Reading side-chain swaps in a minibinder for a Nostocales protease

The target, a clan AA aspartic protease from Nostocales: MIHGTVIGLQARMSLIILPPERSGVEIECVIDTGFEGFLTLPSSVIAALGLPYLININANLANNSSVETDVYLATVVWNGVERNIAALAMGRRPLIGTALLEDYHLSIDFCEGGTVLVDEIL

The starting minibinder, 63 residues long: QRYLPSRSVEMEVRRSGDQVLVRLRFTFRTSSGREYVLDLELRMDLENYERNRARIEPLVRAQ

The two are predicted to dock like this:
């Protein structure tokens, strides 16, 4: 079971990242059920942790423009288990998406200091 | 550090309706010999796939 807290109507939880050949760090993330990937990280965090680069991709936007997105390897501790996931270099705040929440029950009490629970669907 | 020194990439491409599914398996080792495997799944339309081919195809050949 993973615990977090609602702050400013955002469901927040800590995520441990294990960079290759470096000490692990704990980073506060916001759970975003509208994000279909695993994880986003600010580019500054990726650089500071020395996360390995995987690929650059272009994604189409609804207005027919495109955006380049860099993808990195993040090894994270998810519910006590190490997982290798894709992290996108974007945004100012780390986001946890639905790809990481697959097969988990998410419960959020949307009040200040409210409980966030992430638990396996058995 | 932007990438690990030693890697291989396997790619599978399938079309499903108006979408292209690209699956990439990255396998690589750190300098200390620790091995990492990551399966990455990308869903894109045909136009976006063509834009990404130049980025994806060289990865499959990199060792």
């Amino acid at each position: 079971m993973i615990h977090g807290t609602v702050i400013g109507l955002q469901a927040r939880m800590s995520l441990i990242i294990l960079p290759p050949e470096r000490s692990g760090v704990e980073i506060e993330c916001v759970i975003d059920t509208g994000f279909e990937g695993f994880l986003t990280l600010p580019s500054s965090v990726i650089a500071a942790l020395g996360l390995p680069y995987l690929i650059n991709i272009n994604a189409n936007l609804a207005n027919n423009s495109s955006v380049e997105t860099d993808v990195y390897l993040a090894t994270v501790v998810w519910n006590g288990v190490e997982r290798n996931i894709a992290a996108l270099a974007m945004g100012r705040r780390p986001l946890i998406g639905t790809a990481l929440l697959e097969d988990y029950h998410l419960s959020i009490d949307f009040c200040e200091g409210g409980t966030v629970l992430v638990d396996e669907i058995l | 550090q932007r990438y690990l020194p030693s890697r291989s990439v396997e790619m599978e491409v399938r079309r499903s309706g108006d979408q292209v599914l690209v699956r990439l398996r990255f396998t690589f080792r750190t300098s200390s010999g620790r091995e990492y495997v990551l399966d990455l799944e990308l869903r894109m339309d045909l136009e976006n796939y063509e834009r990404n081919r130049a980025r994806i195809e060289p990865l499959v050949r990199a060792q």

The site lies mostly on target strands, where hydrophobic Leu54, Ile55, Ile57 and Leu73 sit among polar Asn56, Asn58, Asn60, Glu68 and Asn84. All structures and outcomes here are computed predictions, untested by experiment. Every swap is in the binder, and each variant is compared with the template, the best design so far.

Problem: Is swapping valine 37 to arginine and asparagine 48 to aspartate neutral for binding?

Solution: No, it is predicted to be detrimental. In the template, Val37 on strand 3 hydrogen-bonds through its backbone to target Asn84, and helix residue Asn48 bonds to the backbone of target Asn58. Aspartate lacks asparagine's hydrogen-bond donor, which may matter, but the variant cannot be placed reliably.

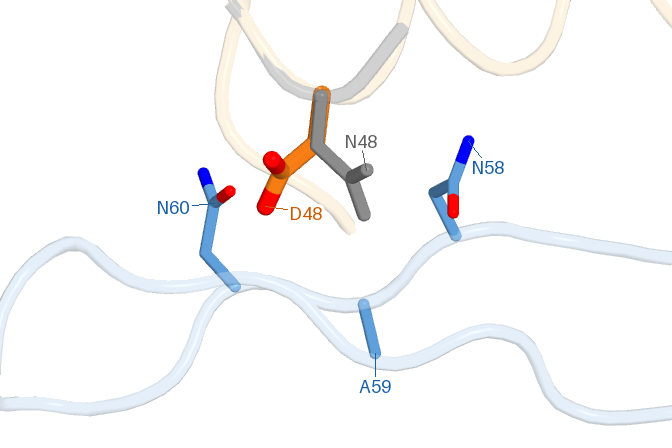
Asparagine 48 to aspartate is overlaid on the template's pose, with the old side chain gray, the new one orange and target Asn58, Ala59 and Asn60 blue. Here and below, any dashes link polar atoms that lie close in one sampled model; some don't hold up in repeat predictions, and the text doesn't count them.

Problem: Is the variant with phenylalanine 26 to tryptophan and phenylalanine 28 to tyrosine predicted to be the better binder?

Solution: No, it is predicted to be worse. Both phenylalanines sit on strand 2 against target Leu54, and Phe28 also reaches target Leu73. Extra bulk or polarity may suit this greasy patch poorly, though the new contacts are uncertain.

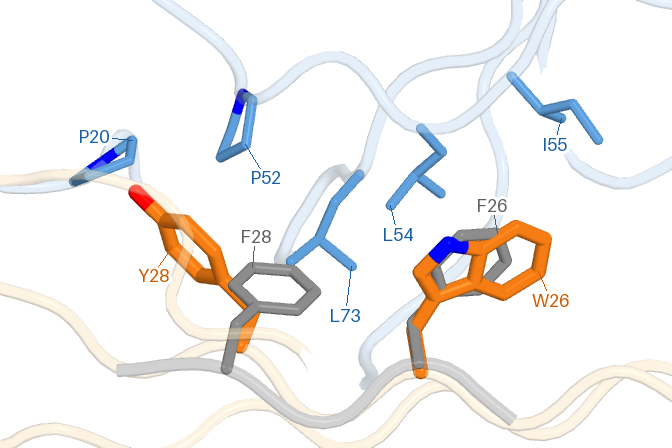
Phenylalanine 26 to tryptophan and phenylalanine 28 to tyrosine appear with target Leu54 and Leu73.

Problem: In the model, does swapping leucine 24 to phenylalanine and asparagine 52 to histidine tighten or loosen the complex?

Solution: It loosens the modelled complex. Leu24 on strand 2 only grazes target Ile55, whereas helix residue Asn52 rests on target Ile57 and bonds to the backbone of target Asn58. A ring might disturb that fit, but no dependable pose emerges.

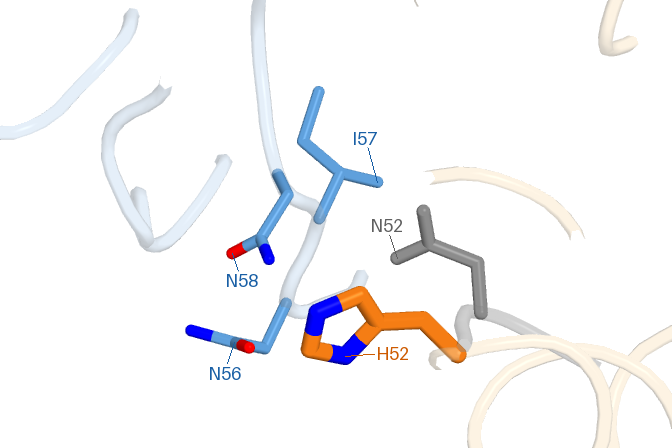
Asparagine 52 to histidine is shown beside target Asn56, Ile57 and Asn58.

Problem: Tell me if swapping phenylalanine 26 to methionine, leucine 42 to glutamine and glutamate 47 to isoleucine compromises binding.

Solution: Yes, predicted binding is compromised, and the pose is unresolved. Helix residue Glu47 has no lasting contact to lose. Likelier costs are removing the ring from target Leu54 and putting a polar amide where strand residue Leu42 covers target Ile57.

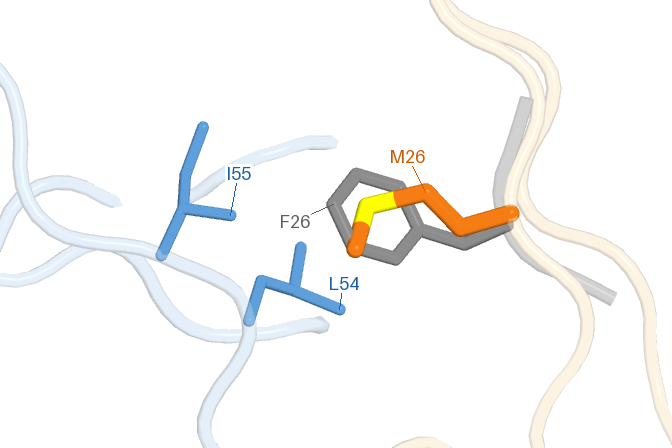
Phenylalanine 26 to methionine appears with target Leu54 and Ile55.

Problem: Identify the impact of leucine 24 to histidine and valine 37 to serine on binding strength.

Solution: Predicted strength decreases, with no trustworthy pose to explain why. Serine could keep the backbone bond to target Asn84, so perhaps these more polar residues support the binder's strands less well.

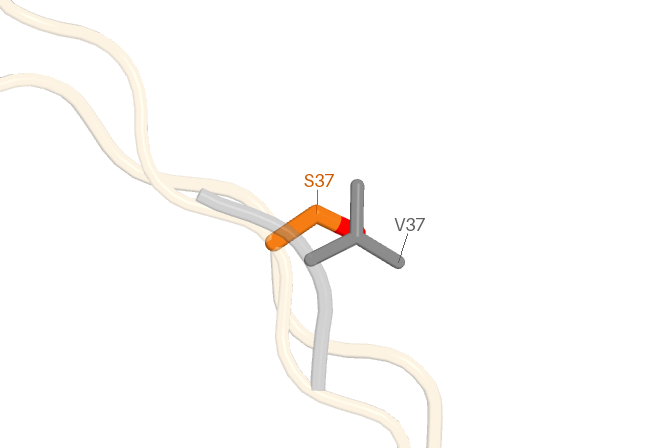
Valine 37 to serine is shown with no target residue close enough to draw.

Problem: Is swapping arginine 7 to phenylalanine and arginine 55 to lysine neutral for binding?

Solution: No, it is predicted to be highly beneficial, and this variant becomes the template. Loop residue 7 trades a hydrogen bond to the backbone of target Tyr53 for packing against target Leu54. On the helix, Lys55 keeps arginine's salt bridge to target Glu68 and bond to target Asn56, and adds a bond to target Asn58. Hydrophobic cover and a more compact cation may both help, but their effects cannot be separated. Elsewhere, binder Leu40 meets target Ala86, while binder Phe28 leaves target Leu54 and Leu73.

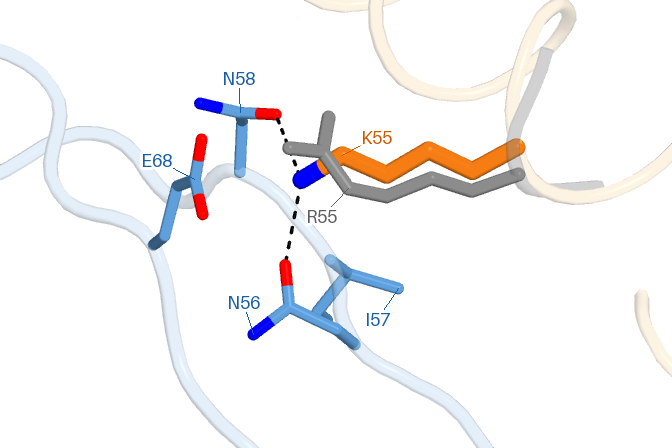
Arginine 55 to lysine is shown with target Asn56, Asn58 and Glu68.

Problem: Is the variant with serine 32 to arginine and arginine 34 to histidine predicted to be the better binder?

Solution: No, it is predicted to be far worse. Loop residue Ser32 hydrogen-bonds to target Glu21, and strand residue Arg34 brushes target Glu82. Arginine may be too long to replace serine despite its attractive charge, although the model settles on no clear arrangement.

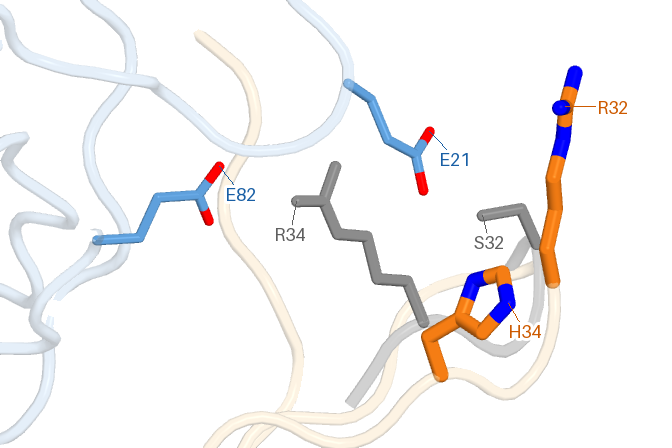
Serine 32 to arginine and arginine 34 to histidine are overlaid on the template's pose near target Glu21 and Glu82.

Problem: Does swapping aspartate 45 to threonine, asparagine 48 to glutamine and asparagine 52 to glutamine tighten or loosen the modelled complex?

Solution: It loosens the modelled complex greatly, leaving the pose in doubt. Loop residue Asp45 only skims the target, but the binder's asparagines bond to target Asn60 and Asn58. Glutamine carries the same amide one carbon farther out and may overshoot these partners.

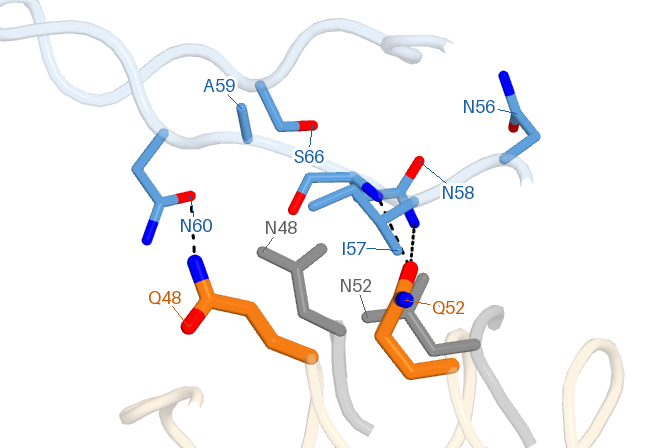
Asparagines 48 and 52 to glutamine appear with target Asn58, Asn60 and Ser66.

Problem: Tell me if swapping phenylalanine 26 to asparagine and phenylalanine 28 to leucine compromises binding.

Solution: Yes, predicted binding suffers badly. In the template, Phe26 covers target Leu54 and Ile55, and Phe28 lies against target Pro52. The new contacts are unknown, but smaller side chains, one of them polar, would plausibly leave this surface exposed.

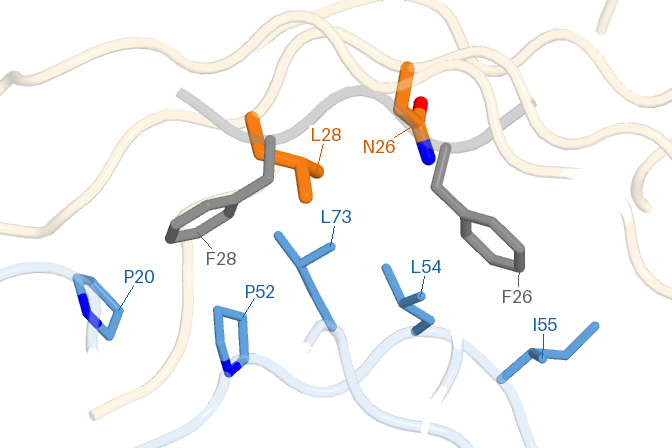
Phenylalanine 26 to asparagine and phenylalanine 28 to leucine appear with target Pro52, Leu54 and Ile55.

Problem: Identify the impact of leucine 40 to phenylalanine and lysine 55 to tyrosine on binding strength.

Solution: Predicted strength falls sharply, and no reliable pose is found. Tyrosine cannot replace lysine's salt bridge to target Glu68, and a ring at strand position 40 may crowd target Ala86.

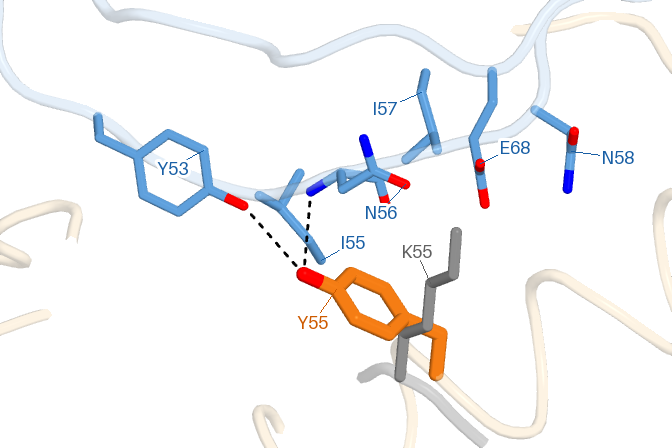
Lysine 55 to tyrosine is shown with target Asn56, Asn58 and Glu68.

Problem: Is swapping aspartate 45 to asparagine and asparagine 52 to tyrosine neutral for binding?

Solution: No, it is predicted to be very detrimental. The first swap removes a charge near target Asn60, and the second puts a large ring where a small amide fits against target Ile57 and Asn58. Crowding is plausible, though the variant's placement is uncertain.

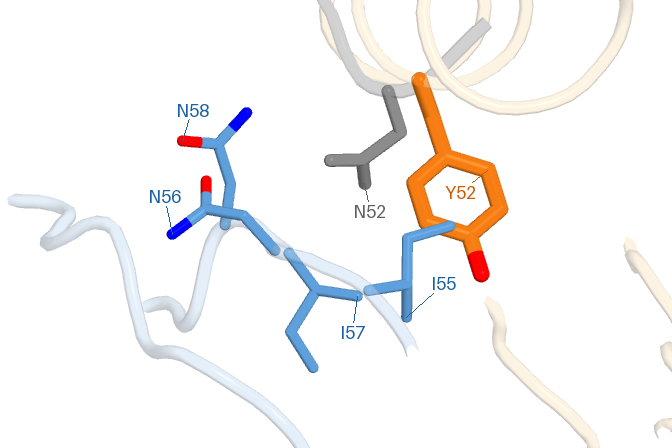
Asparagine 52 to tyrosine appears beside target Ile55, Ile57 and Asn58.

Problem: Is the variant with leucine 42 to phenylalanine, aspartate 45 to leucine and asparagine 52 to serine predicted to be the better binder?

Solution: No, it is predicted to be much worse, with no convincing pose. Serine may fall short of the backbone of target Asn58, phenylalanine may crowd target Ile57, and leucine offers no polar side chain to target Asn60.

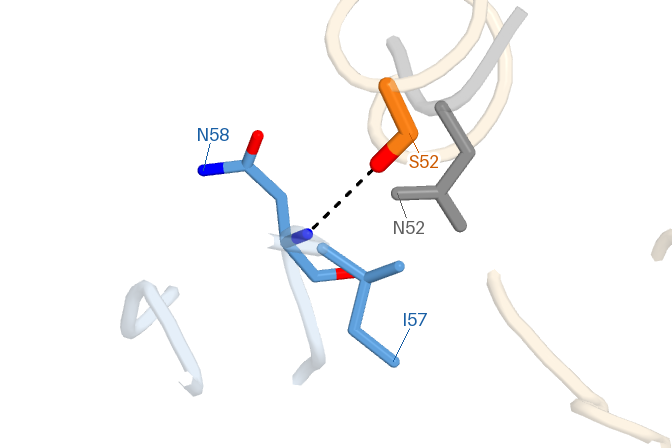
Asparagine 52 to serine is shown with target Ile57 and Asn58.

Problem: In the model, does swapping valine 37 to alanine and asparagine 52 to leucine tighten or loosen the complex?

Solution: It loosens the modelled complex markedly. Ala37 keeps the backbone bond to target Asn84, but Leu52 leaves target Ile57 and Asn58 for target Ile55. That greasy contact apparently cannot repay the lost hydrogen bond, though alanine may share the cost. Binder Thr30 and Ser32 also release target Glu21.

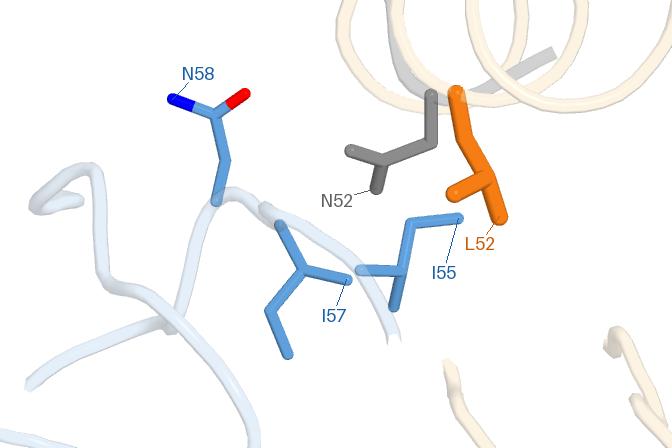
Asparagine 52 to leucine appears with target Ile55, Ile57 and Asn58.

Problem: Tell me if swapping phenylalanine 28 to tryptophan, tyrosine 36 to glutamine and glutamate 41 to proline compromises binding.

Solution: It doesn't; it greatly strengthens predicted binding, and this variant becomes the template. Trp28 exchanges target Pro52 for target Leu73 and Asn84. On strand 3, Gln36 gives up tyrosine's packing against target Pro20 and Leu73 and hydrogen-bonds to target Asn84. Pro41 meets target Phe38, where glutamate has no stable contact. Tryptophan may fill space that tyrosine vacates, while proline offers a nonpolar ring to an aromatic one, but no swap earns the credit alone.

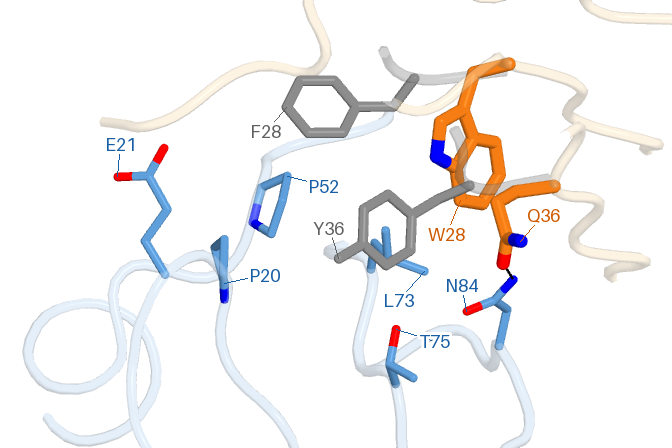
Tyrosine 36 to glutamine and phenylalanine 28 to tryptophan appear with target Pro20, Pro52, Leu73 and Asn84.

Problem: Identify the impact of phenylalanine 26 to tyrosine and asparagine 48 to tyrosine on binding strength.

Solution: Predicted strength decreases steeply. Tyr26 stays against target Leu54 and adds a bond to its backbone. Tyr48 trades bonds to target Asn60 and Ser66 for bonds to target Glu68 and the backbone of target Asn58. The pose shifts, however, bringing binder Arg2 near the like charge of target Arg22 and parting binder Gln1 from target Tyr72. The new bonds seem to come at the expense of overall fit.

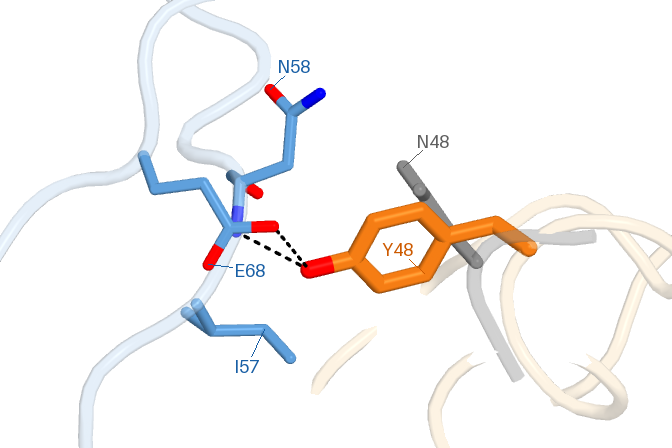
Asparagine 48 to tyrosine appears near target Ile57, Asn58 and Glu68, with the old binder overlaid on the new pose.

Problem: Is swapping serine 31 to glutamate and proline 58 to lysine neutral for binding?

Solution: Yes, it is predicted to be about neutral, and the template stays. Neither loop position 31 nor helix position 58 holds the target before or after, which probably explains the tolerance.

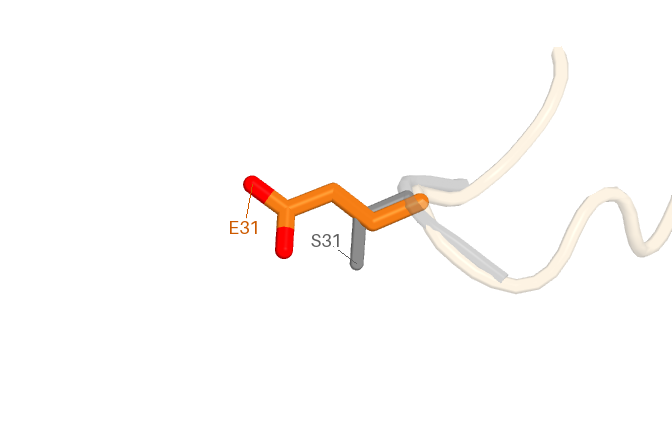
Serine 31 to glutamate is shown with no target residue within drawing range.

Problem: Is the variant with arginine 43 to glutamate and asparagine 52 to aspartate predicted to be the better binder?

Solution: No, it is predicted to be far worse. Reversing the charge at strand position 43 removes a salt bridge to target Glu36, and binder Asp45 loses its bonds to target Asn60. Asp52 keeps asparagine's contacts and adds a bond to target Asn58. The reversal therefore looks the likelier cause, although burying a charge at 52 could also be costly.

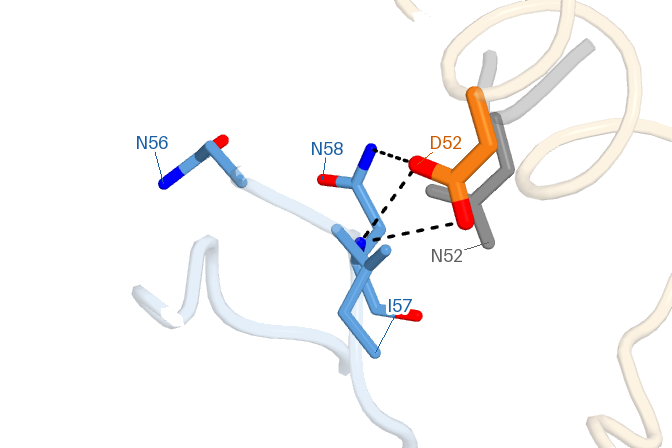
Asparagine 52 to aspartate appears with target Asn56, Ile57 and Asn58.

Problem: Does swapping glutamine 19 to arginine, glutamine 36 to arginine and isoleucine 56 to leucine tighten or loosen the modelled complex?

Solution: It loosens the modelled complex. Strand position 19 stays out of contact, and helix residue Leu56 still touches target Ile55. Arg36 loses glutamine's bond to target Asn84, while binder Val37 and Arg43 lose their links to target Asn84 and Glu36, suggesting that strand 3 sits less securely.

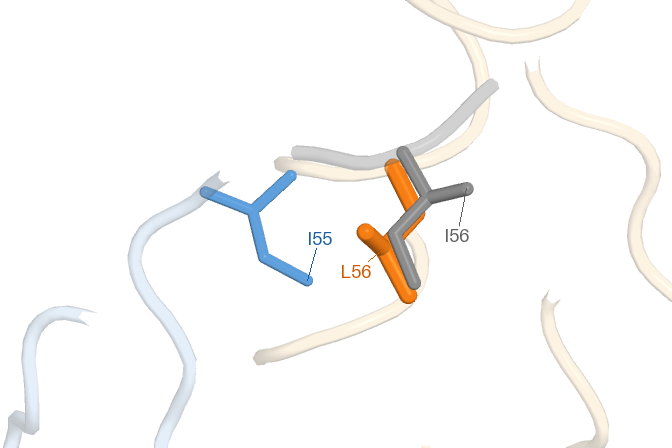
Isoleucine 56 to leucine is shown beside target Ile55.

Problem: Tell me if swapping glutamine 1 to arginine and phenylalanine 7 to leucine compromises binding.

Solution: It doesn't; it strengthens predicted binding, and both loop swaps are kept. Arg1 retains packing against target Tyr53 and a bond to target Tyr72, and adds a salt bridge to target Asp70. Leu7 settles against target Leu54, which Phe7 only grazes in this template. Charge pairing and a snugger fit may both contribute.

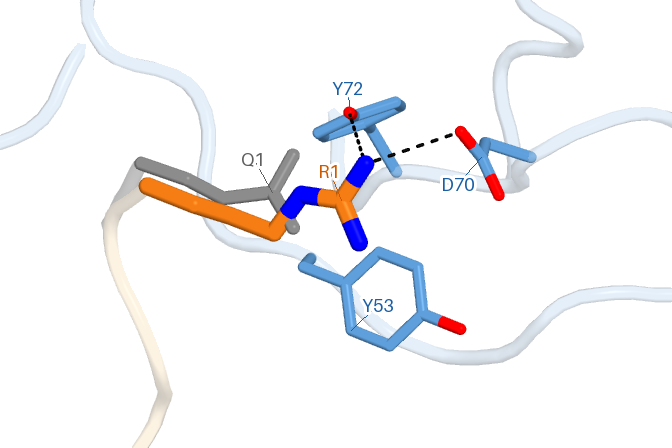
Glutamine 1 to arginine appears with target Tyr53, Asp70 and Tyr72.

The best design overall carries Arg1, Leu7, Trp28, Gln36, Pro41 and Lys55, and is predicted to bind far better than the start, with a confidently modelled interface: RRYLPSLSVEMEVRRSGDQVLVRLRFTWRTSSGREQVLDLPLRMDLENYERNRAKIEPLVRAQ

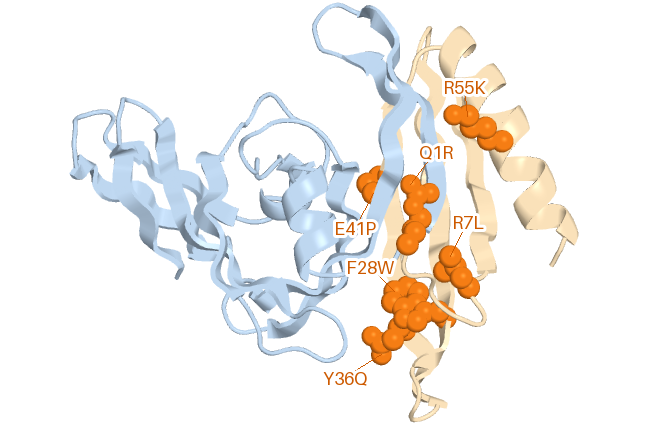
The final complex shows the target pale blue, the binder pale orange and the side chains that differ from the start as orange spheres.

The predictions favor nonpolar cover for the target's hydrophobic residues. Binder Leu7 and Phe26 lie on target Leu54, binder Trp28 on target Leu73, binder Leu40 and Pro41 on target Phe38, binder Leu42 on target Ile57, and binder Ile56 and Leu59 on target Ile55.

They also favor amides of matching reach opposite the target's asparagines, with binder Asn48 and Asn52 at target Asn60 and Asn58, and binder Gln36 at target Asn84. Positive side chains at binder positions 1, 43 and 55 pair with target Asp70, Glu36 and Glu68, respectively.

The predictions disfavor variants that replace binder Phe26, Asn48 or Asn52, or remove the positive charge at 43 or 55, although each such swap comes with others. They also caution against gaining local hydrogen bonds with bulky side chains if the whole pose must shift to accommodate them.